Designing a minibinder against a Bacillota antitoxin

The starting design is a helical minibinder of 78 residues, and its target is an antitoxin from Bacillota, possibly a single domain of that protein.

Target sequence: MRVTSTEVQNNFGKYLALASASEEIIITKNSKDIARLVPCSNVDRVGEECCIYEDEDGLRMTYEEFTKLSEESDKRYELIDGELFLLASPSYAHQRVIAEISGYFHIWFKDKKCRPLTSPFDVTLIKGDNNKNVVQPDILIICDTEKIDEKGKYWGIPTLVVEVLSPSSRKHDMLRKLNLYALTGVKEFWLADTSKKAVYLYNFENKVIEDFITFTNNQTVRSNVFEGLEIPLEDIFII

Starting design: SEETERMKPLVKALVEAVKNKASESEIKAAAKAVVSQVKTDDDAQRLDNVLVDVLKDEDDWVLMASVLQNIRRELALQ

Modelled complex:
């Protein structure tokens, strides 16, 4: 992630925690990269156990290590392709969009079998045979409620996922999520952009982006998976 | 890695072809060149990482979607 020197100065403990979580932190000044905050390498410590290994793609965390971290911490994390992401507190604009979309979903699904949920809520998605990823989508629609275990954990694949971009969102995180949802059996993905007041709707089939539609201005976003589910954009992006 | 350095220019070429609205055959050829580098699960993960690295600097979700769509279609044909 790129962060201004002022932001780091004012929030140093936060960026130390992110760096310790294998987050790449690039410190900028006057729109130029000036420094990098990286975790300490453990390769130089004789007799100390190495808790994180490095490969050609950087520092990675196993699903088992992630599960232990999440159980022992009050912080919210995501794990995508072995990278750990610390979730920041959401902005007002981000929460307003979630509230408006959730309200529409709550009403529409009231007499349906599928159930809308909002974050925080862990969703585990497996790429290929063994690549377990853990995300907390802003909003999700669950149609496979039998995949909820006795502890209330969800092991299924949401039919529809909504992610809301905000100024604090990292583009590479959202690109990884777009790719993850395409590859793991999600059917529809809504990407709501608070700054552009746009909704990008993706449909996935057989690990391919089957369709892609952009909604802007006075348009109405329409689900392809849930016939009749629609929301006017003017009702989503209320200031 | 040497594989990453080989793959990166191919991904950039595909992005430019889509960005410049090249013909469908030109875009397909660029996507095939990228996908030809994908033979193992490690290659597939490397492609995902290179795609994110190249596309993260773009501020155009339509462009990003089109690039990903062309890649995924060609992977499905392999």
């Amino acid at each position: 992630m790129r962060v201004t020197s002022t932001e780091v100065q004012n929030n140093f403990g936060k960026y130390l925690a992110l760096a310790s979580a294998s987050e790449e932190i690039i410190i900028t000044k006057n729109s130029k990269d000036i420094a990098r905050l990286v975790p300490c390498s453990n390769v130089d410590r004789v007799g100390e156990e190495c808790c994180i290994y490095e490969d050609e793609d950087g520092l990675r965390m196993t699903y088992e290590e992630f599960t232990k971290l999440s159980e022992e911490s009050d912080k919210r994390y995501e794990l995508i392709d072995g990278e750990l992401f610390l979730l920041a507190s959401p902005s007002y604009a981000h929460q307003r969009v979630i509230a408006e979309i959730s309200g529409y979903f709550h009403i529409w699904f009231k007499d349906k079998k599928c159930r809308p949920l909002t974050s925080p809520f862990d969703v585990t998605l497996i790429k290929g045979d063994n690549n377990k990823n853990v995300v907390q989508p802003d909003i999700l629609i669950i149609c496979d409620t039998e995949k909820i275990d006795e502890k209330g954990k969800y092991w299924g694949i949401p039919t529809l996922v909504v992610e809301v971009l905000s100024p604090s969102s990292r583009k590479h995180d959202m690109l990884r999520k777009l790719n993850l949802y395409a590859l793991t059996g999600v059917k529809e993905f809504w990407l709501a952009d608070t700054s552009k007041k746009a909704v990008y709707l993706y449909n996935f089939e057989n690990k391919v982006i089957e369709d892609f539609i952009t909604f802007t201005n006075n348009q109405t976003v329409r689900s392809n998976v849930f016939e009749g589910l629609e929301i006017p954009l003017e009702d989503i992006f209320i200031i | 890695s040497e594989e990453t350095e080989r793959m990166k220019p191919l991904v950039k070429a595909l992005v430019e072809a889509v960005k410049n609205k090249a013909s469908e055959s030109e875009i397909k050829a660029a996507a095939k060149a990228v996908v030809s580098q994908v033979k193992t699960d490690d290659d597939a993960q490397r492609l995902d990482n290179v795609l994110v690295d190249v596309l993260k600097d773009e501020d155009d979700w339509v462009l990003m979607a089109s690039v990903l769509q062309n890649i995924r279609r060609e992977l499905a044909l392999q």

The binder's third helix lies against the target helix bearing H172, L175, R176 and N179. Its fourth helix meets that same helix and reaches across to strands carrying the target's Y200, Y202, I209 and F212. Every structure and outcome here comes from computational prediction, and none has been confirmed by experiment. Each design is compared with the reference, the best design so far.

1. What consequence does Q69Y have for binding to the target? Predicted binding becomes much weaker. Q69, in the binder's fourth helix, rests against the target's I209 and hydrogen bonds to its backbone. Tyrosine only grazes I209 and loses the bond, probably because its rigid ring cannot put a polar group where glutamine does.

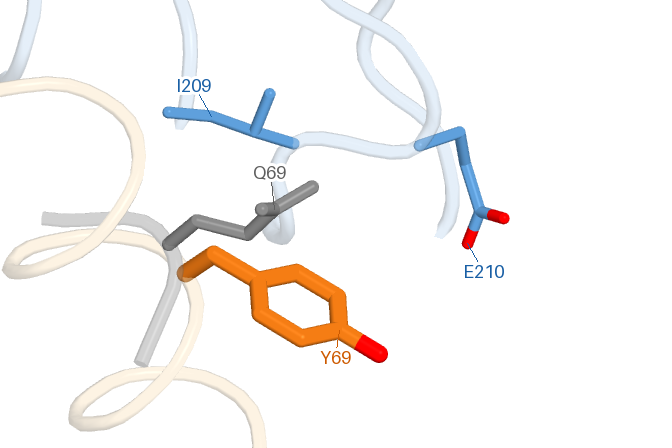
Q69Y beside the target's I209 and E210, with the old side chain gray, the new one orange and target residues blue. Dashes in these pictures mark polar contacts in a single prediction; the discussion ignores those that don't recur across predictions.

2. Does R72Y improve recognition of the target? No, predicted recognition worsens. R72, a turn further along, hydrogen bonds to the target's N179 and leans on L183 and V208. Tyrosine keeps the bond and V208, but exchanges L183 for A182 and I209. The ring may fit this patch awkwardly, or the contact with L183 may be missed.

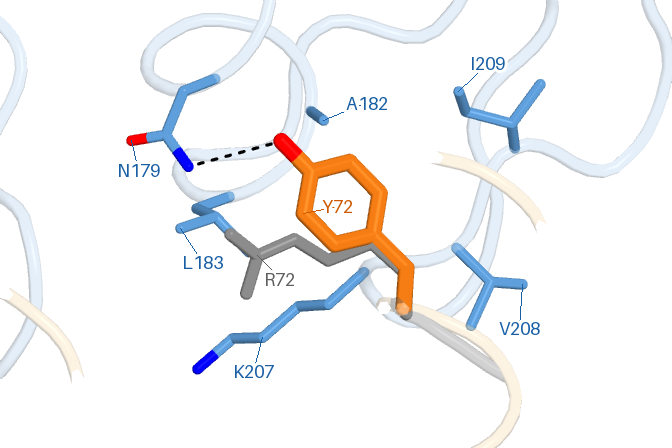
R72Y near the target's N179, A182, L183, V208 and I209.

3. Does R72L weaken or strengthen binding? It strengthens it in the model. Leucine gives up the bond to the target's N179 but keeps L183 and V208 and adds I209. The binder's L68 and Q69 gain contacts, while V52 and M64 leave the target's L175 and Q45 loses its bond to the target's D81. A greasy patch seems to suit leucine better than charged arginine. R72L is carried forward.

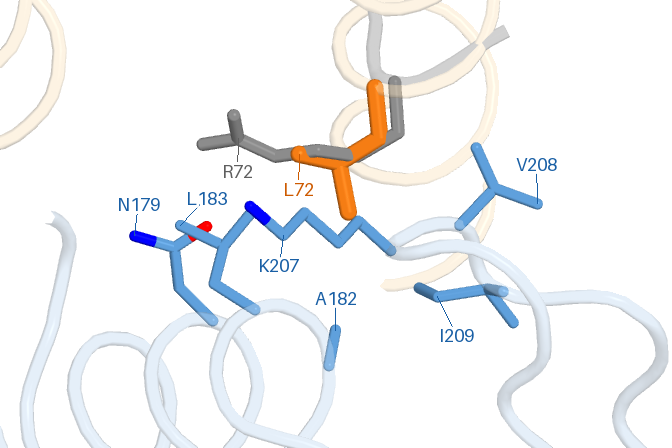
R72L among the target's N179, L183, V208 and I209.

4. Does A76G reduce the binder's affinity? Yes, computed affinity decreases. A76, near the end of the fourth helix, just brushes the target's V208. Glycine makes no lasting contact, and the binder's L72 slips off the target's I209. Glycine's flexibility may loosen the helix end that supports L72.

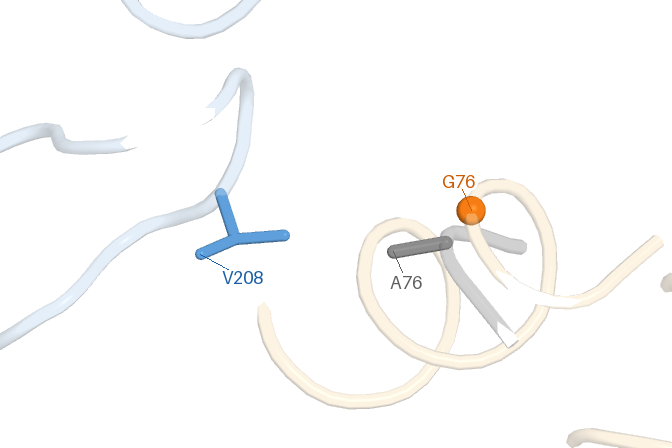
A76G next to the target's V208.

5. If we swap in L51P, does the binder hold on any differently? Yes, it is predicted to lose much of its hold. L51 makes only glancing contact with the target's L175, yet with proline the model cannot place the binder reliably. Proline lacks a backbone amide hydrogen, so the likely cause is disruption of the third helix.

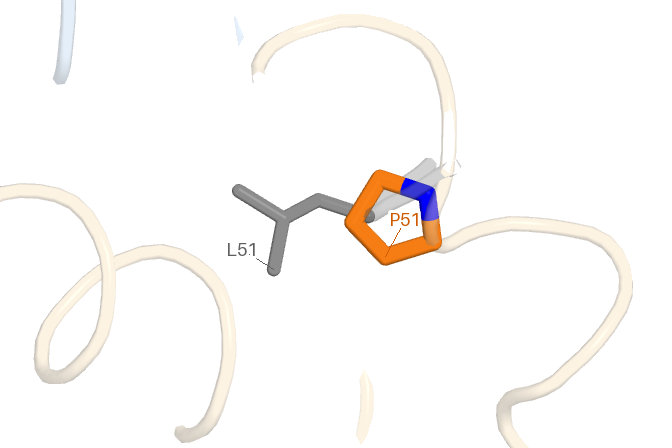
L51P laid onto the earlier design's pose, with no target residue near enough to draw.

6. Should the L72V design bind worse than the reference? Yes, it is expected to bind far worse. Leucine spans the target's L183, V208 and I209, whereas valine leaves the pose uncertain. Valine is shorter and its early branching is less favorable in helices, so hydrophobicity apparently needs the right reach and shape here.

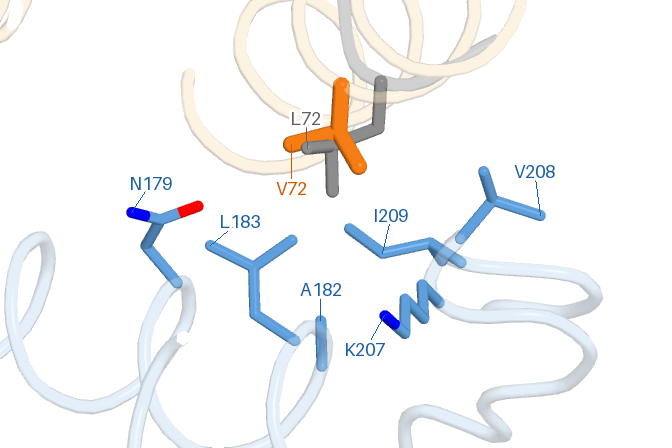
L72V with the target's L183, V208 and I209 and their neighbors.

7. What does D41E do to binding? Predicted binding becomes stronger. D41, in the third helix, has no persistent contact with the target, and the longer glutamate merely skims the target's G128. So faint a contact does not explain the gain. D41E joins R72L in the reference.

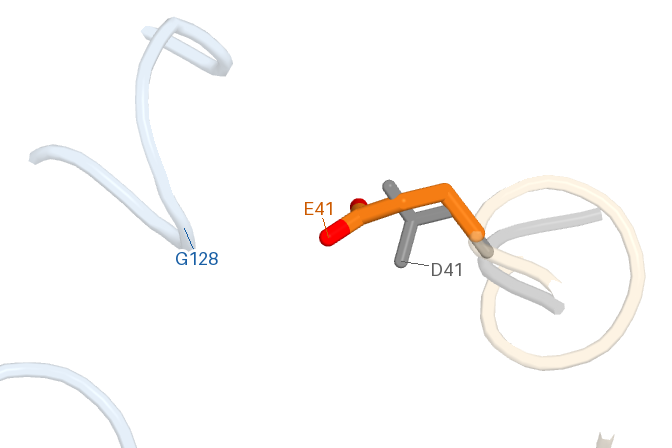
D41E near the target's G128.

8. Does D48Y give better recognition of the target? No, modelled recognition worsens. D48, in the third helix, forms a salt bridge with the target's K127 and a hydrogen bond with N179, but sits near the like-charged D81. Tyrosine instead lies against the target's L175 and R176 and bonds to the R176 backbone. The binder's Q45, V52 and L55 each lose a contact, suggesting that the bulky ring displaces its neighbors.

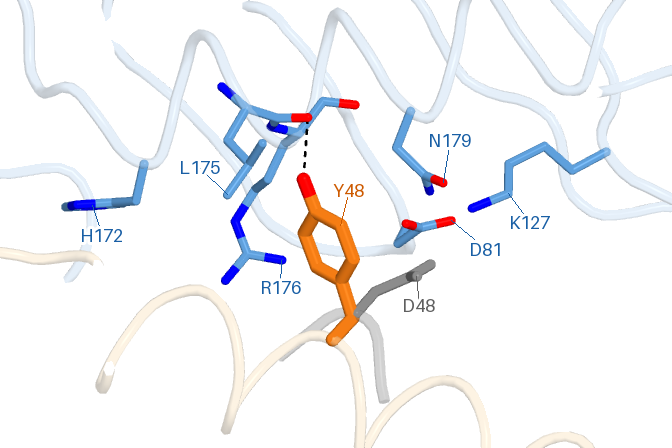
D48Y amid the target's D81, K127, L175, R176 and N179.

9. Does N49D weaken or strengthen binding? Neither; the prediction is steady. The binder's N49 hydrogen bonds to the target's R176, and aspartate forms salt bridges with both R176 and R60. The charges match, but the cost of stripping water from them may cancel the benefit. N49 stays.

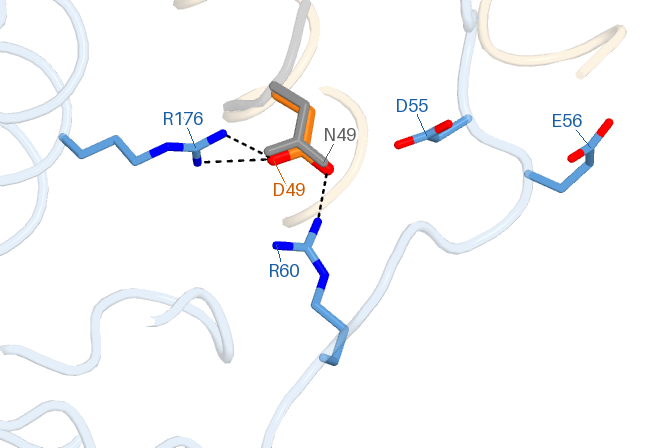
N49D with the target's D55, E56, R60 and R176.

10. Does E58D lower affinity for the target? Yes, predicted affinity falls sharply. E58, in the loop between the third and fourth helices, lightly touches the target's K171. Aspartate loses that touch, and the binder's W61 loses contact with the target's L175. Shortening the side chain may reshape the loop that positions W61, though the contacts hardly account for so large a drop.

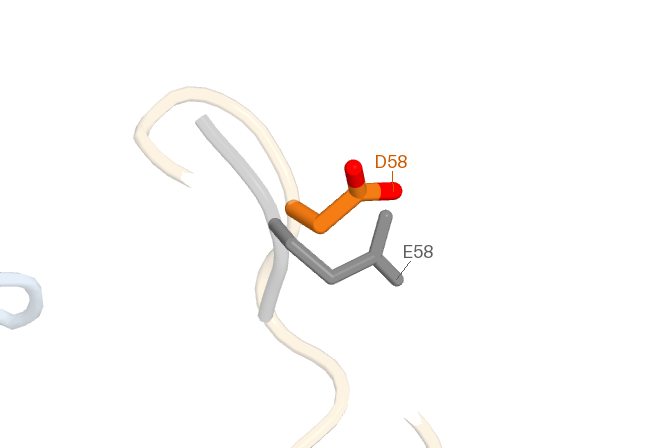
E58D, with no target residue close enough to be shown.

11. With D48M swapped in, does the binder grip any differently? Yes, it is modelled to hold on better. Methionine gives up aspartate's salt bridge and hydrogen bond, removes the repulsion with the target's D81, and nestles against L175, R176 and N179. The pose shifts: the binder's Q45 bonds to the target's R60, L51 settles against L175, and D59 gains a backbone bond to K171. Lost are the binder's L55, D59 and W61 contacts with the target's L175, K196 and L165, respectively. A flexible nonpolar chain plausibly fits where tyrosine's ring could not. D48M is carried forward.

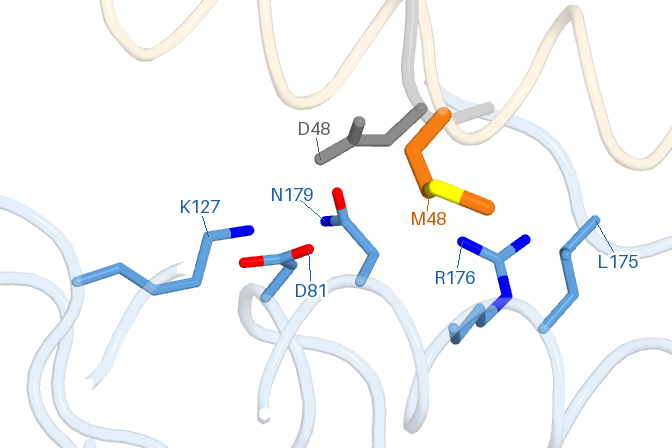
D48M beside the target's D81, K127, L175, R176 and N179.

12. Should D59M bind worse than the reference? No, it is predicted to bind about the same. The loop residue D59 holds the target's K171 by a salt bridge and a backbone bond, while methionine only brushes K171 and K196. New contacts from the binder's S1, W61 and M64 may compensate. D59 stays.

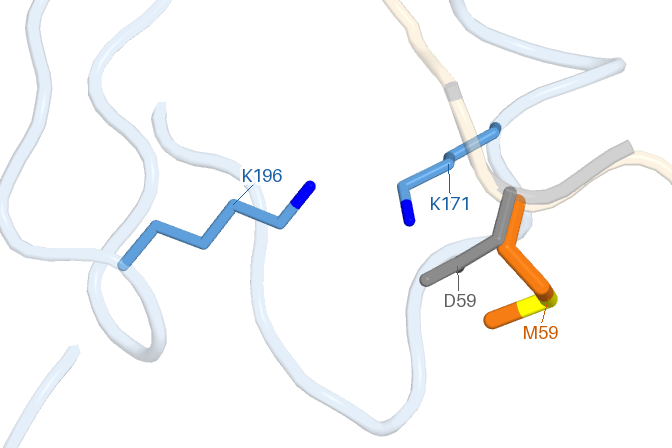
D59M near the target's K171 and K196.

13. How does V62E affect binding? Computed binding is essentially unchanged. V62, early in the fourth helix, sits against the target's Y200 and F212. Glutamate keeps Y200 and trades F212 for a hydrogen bond to T214, which suggests a site open enough to accept a charge. The mutation is not kept.

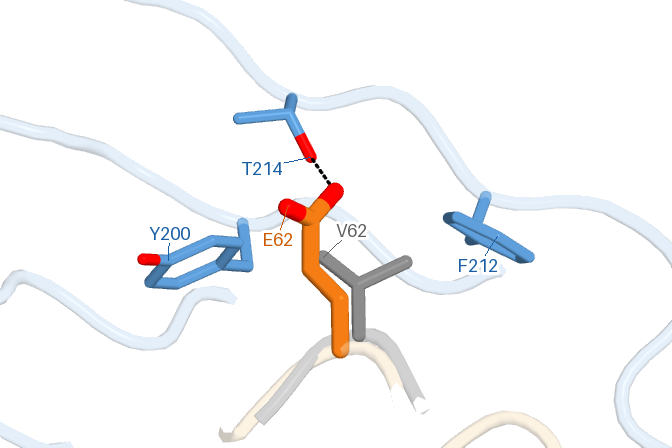
V62E with the target's Y200, F212 and T214.

14. Does V62Y improve recognition? No, predicted recognition is about the same. Tyrosine keeps the target's F212 but leaves Y200. The binder's W61 gains the target's L165 and K171 while losing L178 and a hydrogen bond to Y202, so the ring seems to redistribute contacts without net benefit. V62 remains.

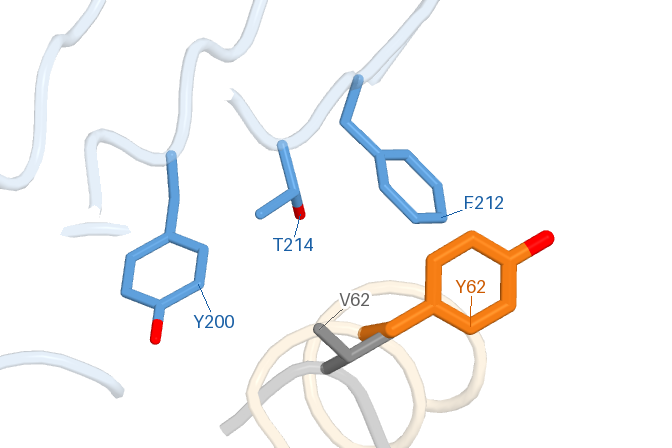
V62Y with the target's Y200, F212 and T214.

15. Does the reversal E41D weaken or strengthen binding? Neither; it is steady in the model. In the current pose, the binder's E41 hydrogen bonds to the target's N131 but lies near the like-charged D81. Aspartate gives up both, perhaps an even trade. Glutamate's earlier advantage may therefore depend on the rest of the design. E41 stays.

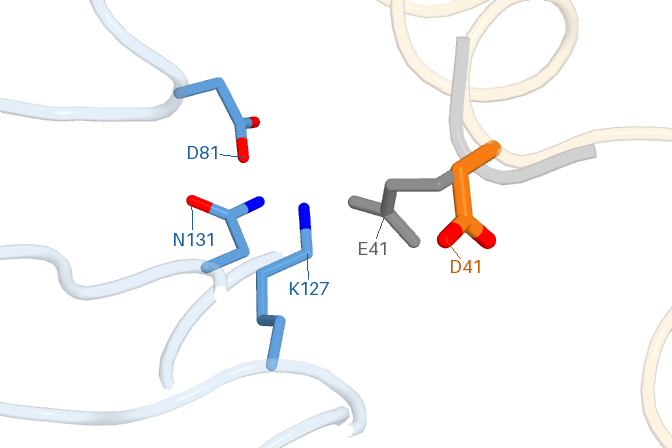
E41D near the target's D81, K127 and N131.

The best design is D41E+D48M+R72L. It is predicted to bind far better than the start, and its interface is modelled with confidence.

Final design: SEETERMKPLVKALVEAVKNKASESEIKAAAKAVVSQVKTEDDAQRLMNVLVDVLKDEDDWVLMASVLQNILRELALQ

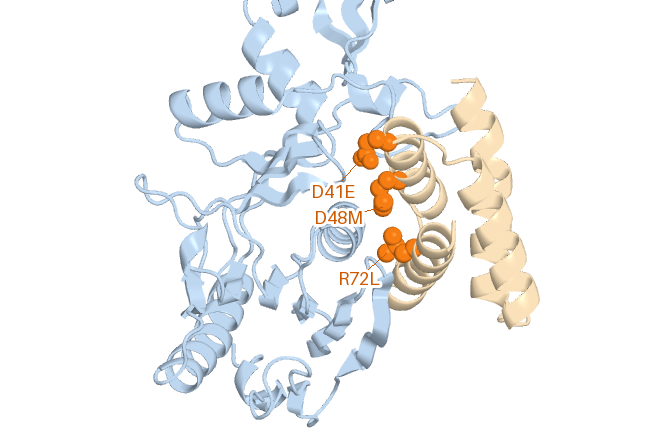
The whole final complex, with the target pale blue, the binder pale orange and side chains that differ from the start as orange spheres.

What, then, does this target want from a binder? The predictions favor a largely nonpolar face over the target's L175 and the adjoining strands. The binder's W61, M64 and L68 contact that surface, although they were never varied. Position 72 favors leucine against the target's L183 and I209, over arginine, tyrosine or valine. Position 48 favors flexible methionine over aspartate or tyrosine, and position 69 favors glutamine, which can bond to the backbone of the target's I209.

Binder positions 49, 59 and 62 tolerate the alternatives tried, and the preference for glutamate at 41 is conditional. The predictions disfavor tyrosine at 48, 69 and 72, proline at 51, glycine at 76 and shortening E58 to aspartate, so even residues that scarcely meet the target deserve care.